A leucine on a helix of the target, a bacterial PIN domain-containing protein, offers a binder two things: a hydrophobic side chain to lean on and a backbone to hydrogen-bond with. Our starting nanobody uses both.

Target sequence: MELIDTNIILRYLVNDDDNFYNKAKNILKEAEIGKRKIQVKVVVIAECCYVLESFYKKSKEEIASAMEVFLSQRWLKVEDRSALLSMWNNFRQNLHFVDCYLLALAGTNKYKIITFDKELNKKSEANN

Starting nanobody: QVQLQESGGGVVGPGGSLRLACAFSGRTFGGYSFAWFRQTPGEERDFVAAIRFGSGSPSYGDFVEGRFTITRDNAKNTVNLQMNFLKPEDTADYYCAAVFLSLNLGRFDYWGQGTQVTVSS

Here is the predicted structure of the unmutated complex.
């Protein structure tokens, strides 16, 4: 079992350098065909979203759409898969990554969210 | 593996219309972005139109001037190029291209064989 780093995912998605893109694509293809087993951690996805938005200036729609497809690949072991797959509509509505993730976890597990943020509290009550 | 097959080319008079189709197979359609390019012998490929995965906002080359429309049909796994008000300058081989999950519409991994469009008087 191997952990995939932010840079591999970014080089694959951004596809702005042929060498890094082809190396990243090869790594992911090896996982797809069973030659390696790759785990994706939530903190890595959080960093990907931040870098795509802040550095690469991608829109929330572009990021959400890319993550929905990427994280749905059956050959990836995705941490908190149910939450990570279900958070992207809130992300499109301009909520920050952590808020989207907390809402998805809370909805999936029937957790309450402790927060001073009125917007987050309101959305958390709607999940109940 | 990914396969692209263009169809719908042919001969048409100036001002006429053609509808090109690109059939996609071998992988799941929904995560792919698509483009149409055209090429005349001895010249570089010209960008015609593109449509991104997850987006309904297509983009077009300057020479299109509102005459062409790119669409995707998720039910049929096809990408279409509706071409109206065709001019002799539009005579070329038209190629479909695809790339999976890329946020860069300047680079494509898969290409079709092309379909010839001829606009003659």
């Amino acid at each position: 079992m191997e952990l995939i780093d932010t840079n591999i995912i970014l080089r694959y998605l951004v596809n702005d350098d042929d060498n890094f893109y082809n190396k990243a694509k090869n790594i992911l293809k090896e996982a797809e065909i069973g030659k390696r087993k790759i785990q994706v951690k939530v903190v890595v996805i959080a960093e990907c979203c931040y870098v795509l938005e802040s550095f690469y200036k991608k829109s929330k729609e572009e990021i959400a759409s890319a993550m929905e497809v990427f994280l749905s690949q059956r050959w990836l072991k995705v941490e908190d898969r149910s939450a990570l797959l279900s958070m992207w509509n809130n992300f499109r509505q301009n909520l920050h990554f952590v808020d989207c993730y907390l809402l998805a976890l809370a909805g999936t597990n029937k957790y309450k969210i402790i927060t001073f943020d009125k917007e987050l509290n309101k959305k958390s009550e709607a999940n109940n | 593996q990914v396969q692209l097959q263009e169809s719908g080319g042919g001969v048409v008079g100036p001002g006429g219309s053609l509808r090109l189709a690109c059939a996609f197979s071998g992988r799941t359609f929904g995560g792919y972005s698509f483009a149409w390019f055209r090429q005349t012998p001895g010249e570089e490929r010209d960008f015609v139109a593109a449509i991104r995965f997850g987006s309904g906002s297509p983009s077009y080359g300057d020479f299109v001037e509102g005459r062409f429309t790119i669409t995707r049909d998720n039910a049929k796994n096809t990408v279409n190029l509706q071409m109206n008000f065709l001019k002799p300058e539009d005579t070329a081989d038209y190629y479909c291209a695809a790339v999976f999950l890329s946020l860069n519409l300047g680079r494509f991994d898969y290409w079709g064989q092309g379909t010839q469009v001829t606009v003659s008087s």

The nanobody's third binding loop, CDR3, covers that leucine, Leu13, and runs on past the target's Asn15 and its acidic neighbours. CDR1 and CDR2 add salt bridges to target Glu32 and Glu62. Numbering runs sequentially along each chain, without an antibody scheme. All structures and binding outcomes here are computational estimates, untested by experiment. Each trial mutates the incumbent, the best design so far, and is judged against it.

What happens when the first trial shrinks two CDR3 leucines with L101T and L103V?

Result: Predicted binding is far weaker. Leu101 normally nestles among target Tyr12, Leu13, Ala66, Val69 and Phe70, while Leu103 lies against target Leu13 and Lys58. The variant cannot be placed reliably, so lost hydrophobic packing is only an inference.

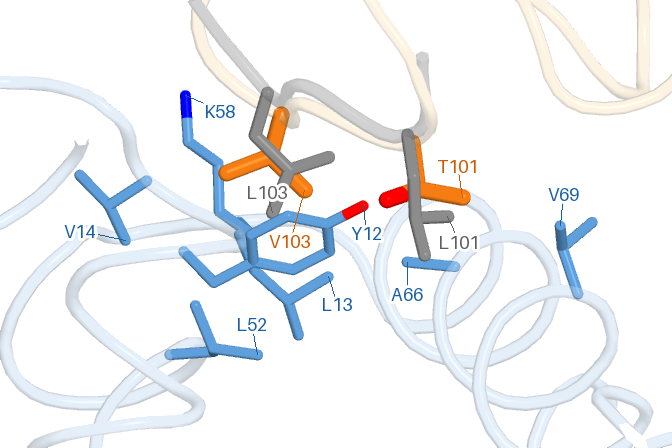
L101T and L103V near target Tyr12, Leu13, Lys58 and Val69, with old side chains gray, new ones orange and target residues blue. In every panel, a dashed line is a polar contact in that particular model; the description keeps to bonds found in a majority of the models.

What about G54V in CDR2 with R107Y in CDR3?

Result: The pair is predicted to improve binding and becomes the incumbent. Gly54 only grazes target Ser65, whereas Val54 rests on both Glu62 and Ser65. Tyr107 gives up arginine's salt bridge to target Asp18 but lies along Asn15, Asp17, Asp18 and Tyr21. Added packing at either position could explain the gain.

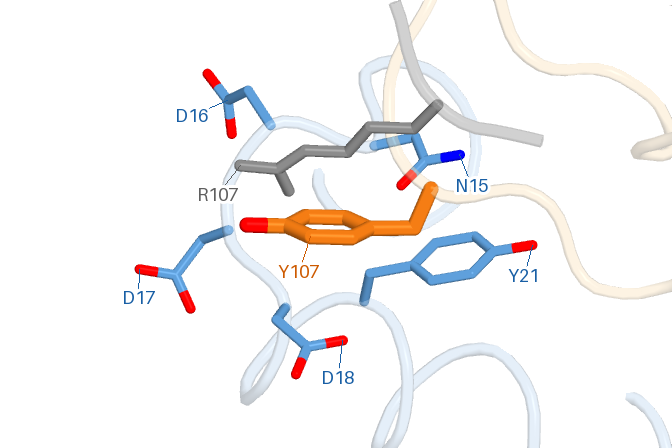
R107Y beside target Asn15, Asp18 and Tyr21.

How do G31I in CDR1 and S102P in CDR3 fare?

Result: Predicted binding falls sharply, and no dependable pose emerges. Proline lacks the hydroxyl with which Ser102 hydrogen-bonds to target Asn15, and isoleucine adds bulk where Gly31 skims target Val69. Either might be responsible.

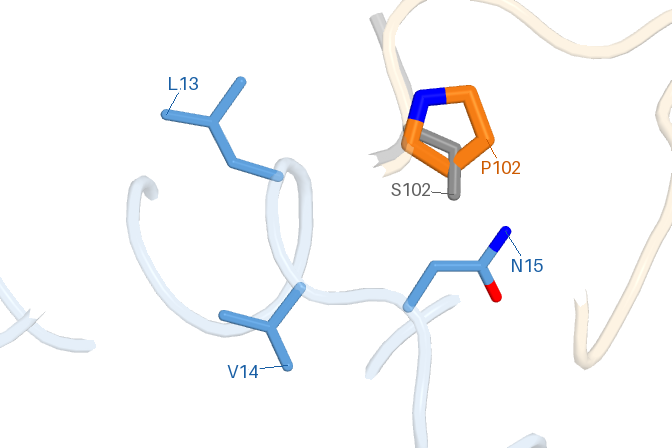
S102P, laid onto the earlier design's pose, near target Leu13, Val14 and Asn15.

And if CDR3 takes N104H and Y107F?

Result: This variant is less likely to bind, by the model. Asn104 hydrogen-bonds to the target's Lys58 and Val14 backbone, while His104 merely rests against Asp16. Phe107 keeps the backbone bond to target Asn15 but leaves Tyr21. The lost polar bonds are a plausible cost, though the two mutations cannot be separated.

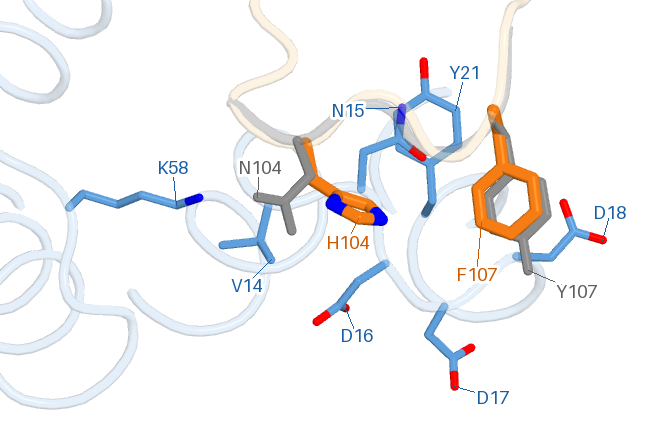
N104H and Y107F among target Val14, Asn15, Asp16, Tyr21 and Lys58.

What follows from L103W and D109L, both in CDR3?

Result: They are predicted to impair binding severely, leaving no trustworthy pose. The incumbent's Leu103 fits among target Leu13, Leu52, Lys58, Glu62 and Ala66, a space that may suit leucine's shape specifically. Leucine at 109 cannot reproduce aspartate's hydrogen bond to target Tyr21 or its salt bridge to Lys25.

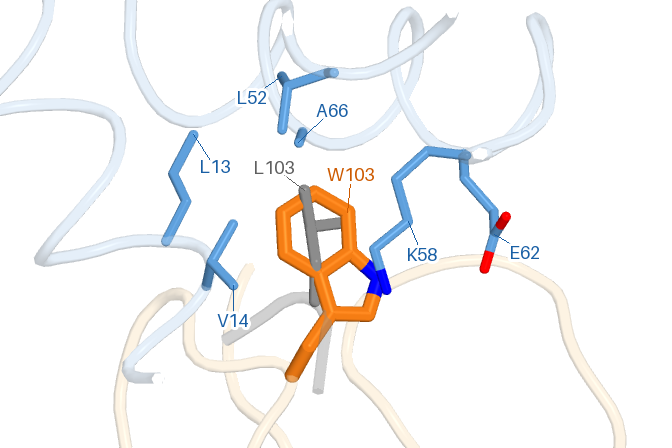
L103W amid target Leu13, Leu52, Lys58, Glu62 and Ala66.

What if L103T is paired with Y107R, which restores the original arginine?

Result: Predicted binding is much weaker, and the complex cannot be modelled with confidence. Threonine is short and polar for a position facing target Leu13 and Leu52, and the ring that meets target Tyr21 is also gone. Both changes may contribute.

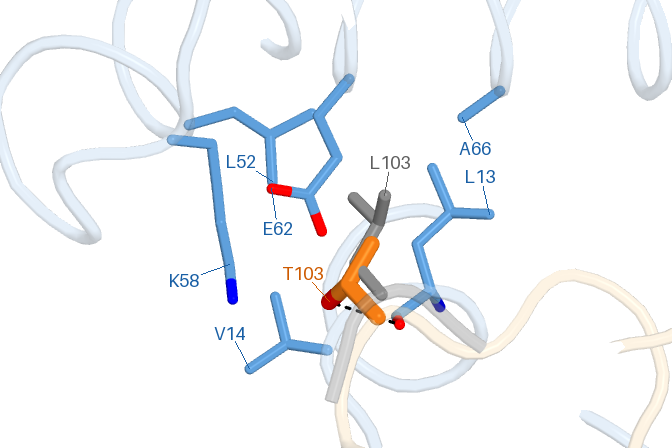
L103T facing target Leu13, Leu52 and Ala66.

Where do S55T in CDR2 and G106D in CDR3 lead?

Result: They are predicted to diminish binding greatly. Residue 55 still only brushes target Glu61, and Asp106 finds no lasting partner where glycine grazes target Asn15. Those contacts explain little. However, binder Ser102 and Tyr107 both lose hydrogen bonds to Asn15, suggesting that the loop relies on glycine's flexibility.

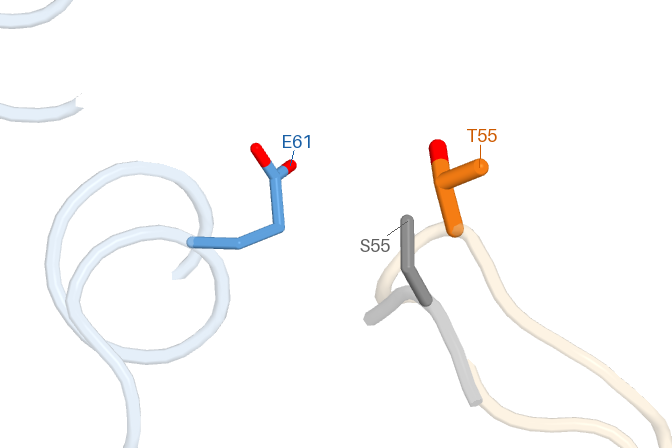
S55T next to target Glu61.

How does CDR3 respond to L101D and D109I?

Result: By the model, the variant is far less likely to bind, and its placement is uncertain. A charge replaces the leucine facing target Tyr12, Leu13, Val69 and Phe70, while a hydrocarbon replaces the partner of target Lys25. Burying a charge and breaking a salt bridge could each be costly.

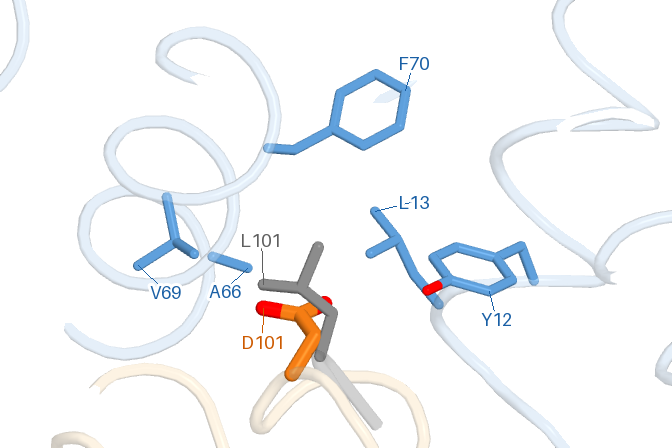
L101D, laid onto the earlier design's pose, among target Tyr12, Leu13, Val69 and Phe70.

What do G31L in CDR1 and D109E in CDR3 do?

Result: Predicted binding drops steeply, with no reliable pose to inspect. Glutamate keeps the charge, but its extra length may spoil the fit to target Tyr21 and Lys25. Alternatively, leucine, like isoleucine before it, may be too bulky for Gly31's place beside target Val69.

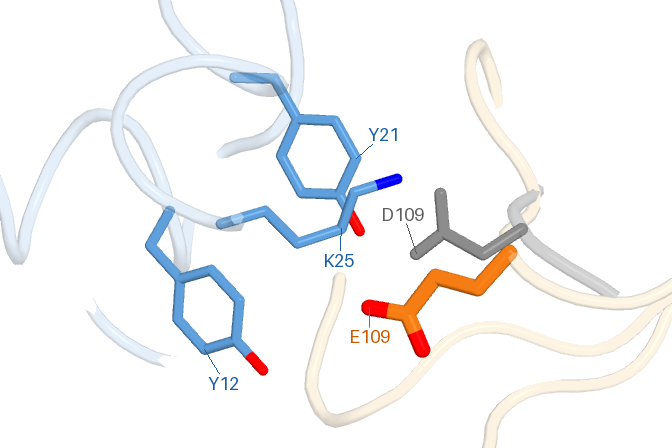
D109E, laid onto the earlier design's pose, near target Tyr12, Tyr21 and Lys25.

What comes of S55A in CDR2 with Y107T in CDR3?

Result: These mutations are predicted to boost binding, and they join Val54 in the new incumbent. Ala55, like serine, hardly meets target Glu61. Thr107 retains the backbone bond to target Asn15 and the contact with Tyr21, and adds a hydrogen bond to Asp18. Binder Asn104 also gains a bond between its backbone and that of target Val14. A compact hydroxyl may suit this acidic loop, although alanine's share is unknown.

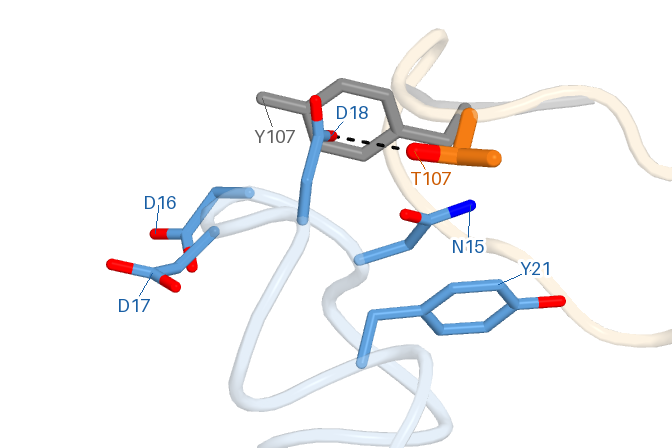
Y107T beside target Asn15, Asp18 and Tyr21.

Now what of A55S, a reversal, together with G106P in CDR3?

Result: Predicted binding is weaker. Residue 55 remains at the fringe of target Glu61. Pro106 presses on target Asn15 more than glycine does, but Thr107 loses its bonds to target Asn15 and Asp18, and Asn104 loses its backbone pairing with target Val14. Again, replacing glycine seems to disturb its neighbours.

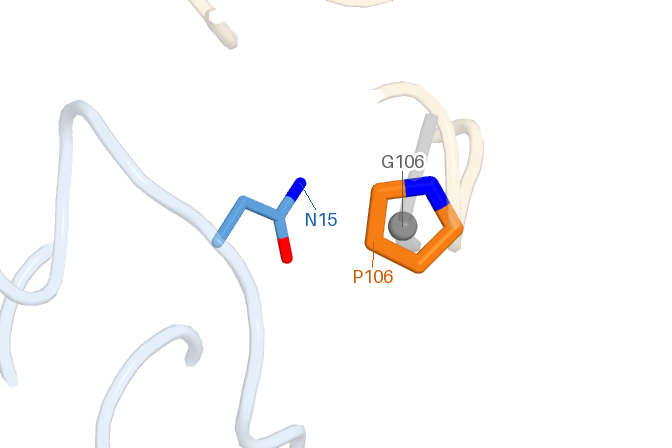
G106P next to target Asn15.

How do R52K and F53L play out in CDR2?

Result: They are predicted to impair binding. Lys52 loses arginine's salt bridge to target Glu62 yet stays near the target's like-charged Lys58. Leu53 makes no stable contact where Phe53 rests on target Ala66. Keeping a residue's chemical class need not preserve its reach.

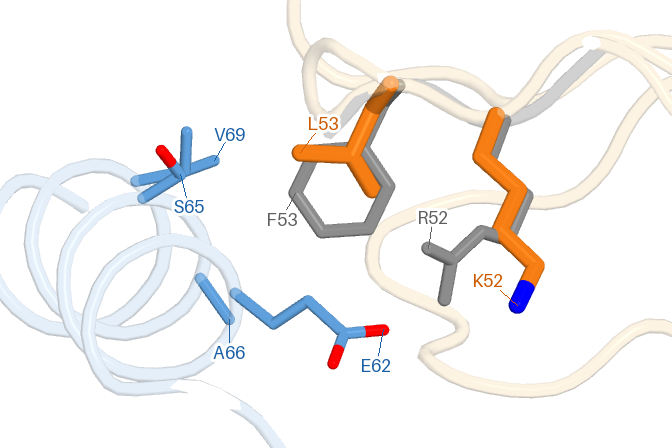
R52K and F53L opposite target Glu62, Ser65, Ala66 and Val69.

What is the effect of R27D in CDR1 with D109A in CDR3?

Result: Predicted binding is far weaker. Asp27 loses arginine's salt bridge to target Glu32, whose charge it now shares. Ala109 loses the hydrogen bond to target Tyr21 and scarcely reaches Lys25. Removing both charge pairs probably explains the fall, in unknown proportions.

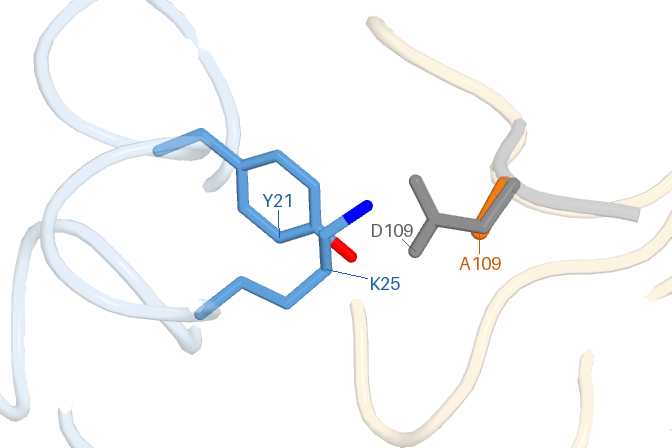
D109A near target Tyr21 and Lys25.

What if F53L comes with L101V in CDR3?

Result: The model makes binding less likely. Val101 still touches target Leu13 and Val69 but falls short of Tyr12 and Phe70, apparently underfilling the patch. Residue 53 shifts from target Ala66 to Ser65 and Val69, and binder Arg52 loses its salt bridge, which may add to the cost.

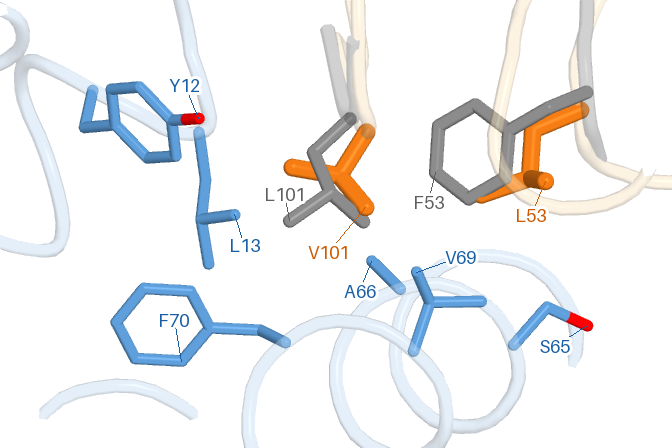
L101V and F53L among target Tyr12, Leu13, Ser65, Val69 and Phe70.

Where do F53P in CDR2 and G106T in CDR3 leave us?

Result: They are predicted to diminish binding drastically, and no convincing pose is found. Proline removes the aromatic ring that meets target Ala66, and threonine restricts the backbone near target Asn15. Either loop may be distorted.

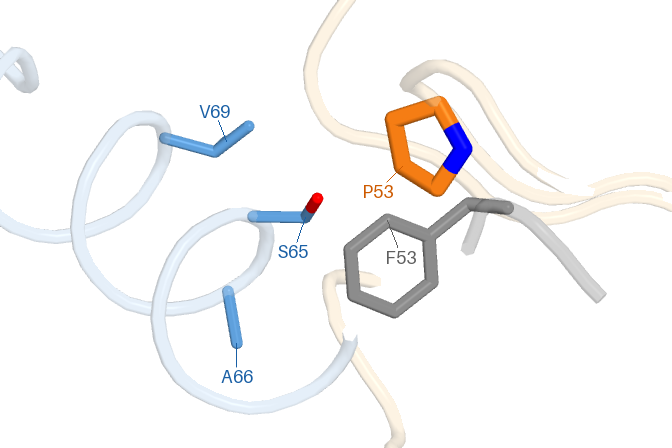
F53P opposite target Ser65, Ala66 and Val69.

What happens when V54G and T107R restore two starting residues?

Result: Predicted binding weakens. Gly54 lets go of target Glu62 and Ser65. Arg107 recovers its salt bridge to target Asp18 but lacks threonine's backbone bond to Asn15 and its contact with Tyr21. The salt bridge apparently cannot repay these combined losses.

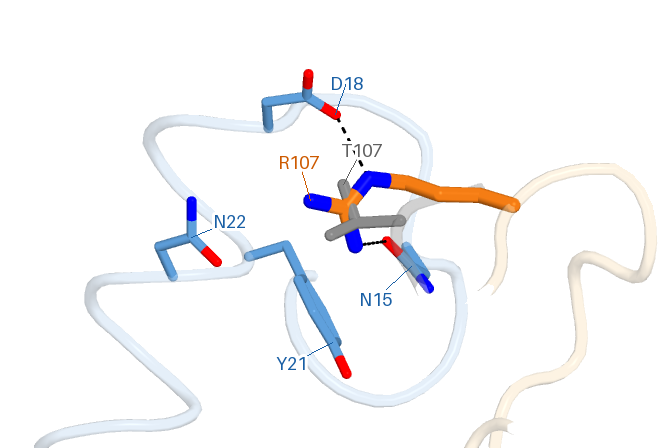
T107R beside target Asn15, Asp18, Tyr21 and Asn22.

The best design overall comes from the tenth trial. It carries G54V, S55A and R107T relative to the start, has a confidently modelled interface, and is predicted to bind more strongly.

Final nanobody: QVQLQESGGGVVGPGGSLRLACAFSGRTFGGYSFAWFRQTPGEERDFVAAIRFVAGSPSYGDFVEGRFTITRDNAKNTVNLQMNFLKPEDTADYYCAAVFLSLNLGTFDYWGQGTQVTVSS

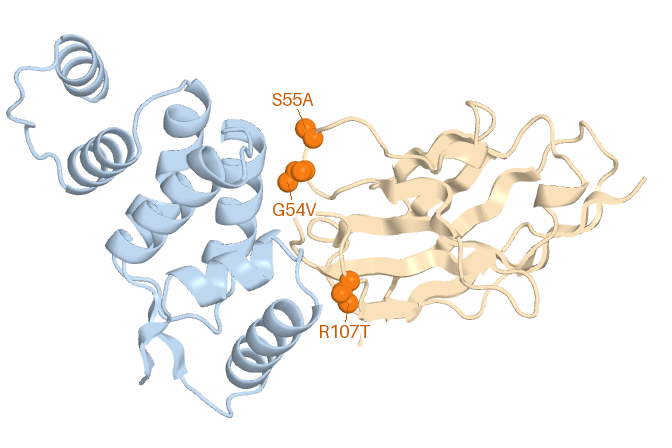
The whole final complex, with the target pale blue, the binder pale orange and the side chains that differ from the start as orange spheres.

So what does this target want? Because mutations come in pairs, preferences at single positions remain inferences. The predictions favor binder leucines at 101 and 103, covering the hydrophobic surface around target Leu13. Beside them they favor compact hydrogen-bonding residues: Ser102 for target Asn15, Asn104 for target Val14 and Lys58, and Thr107 for target Asp18. In CDR2, Phe53 and Val54 supply nonpolar packing against the target helix bearing Ser65 and Ala66. Binder Arg27, Arg52 and Asp109 complete the interface by pairing with target Glu32, Glu62 and Lys25, respectively.

The predictions argue against resizing the two leucines or making them polar, breaking those charge pairs, putting proline into the contact loops, and replacing binder Gly31 or Gly106, however little those glycines touch the target.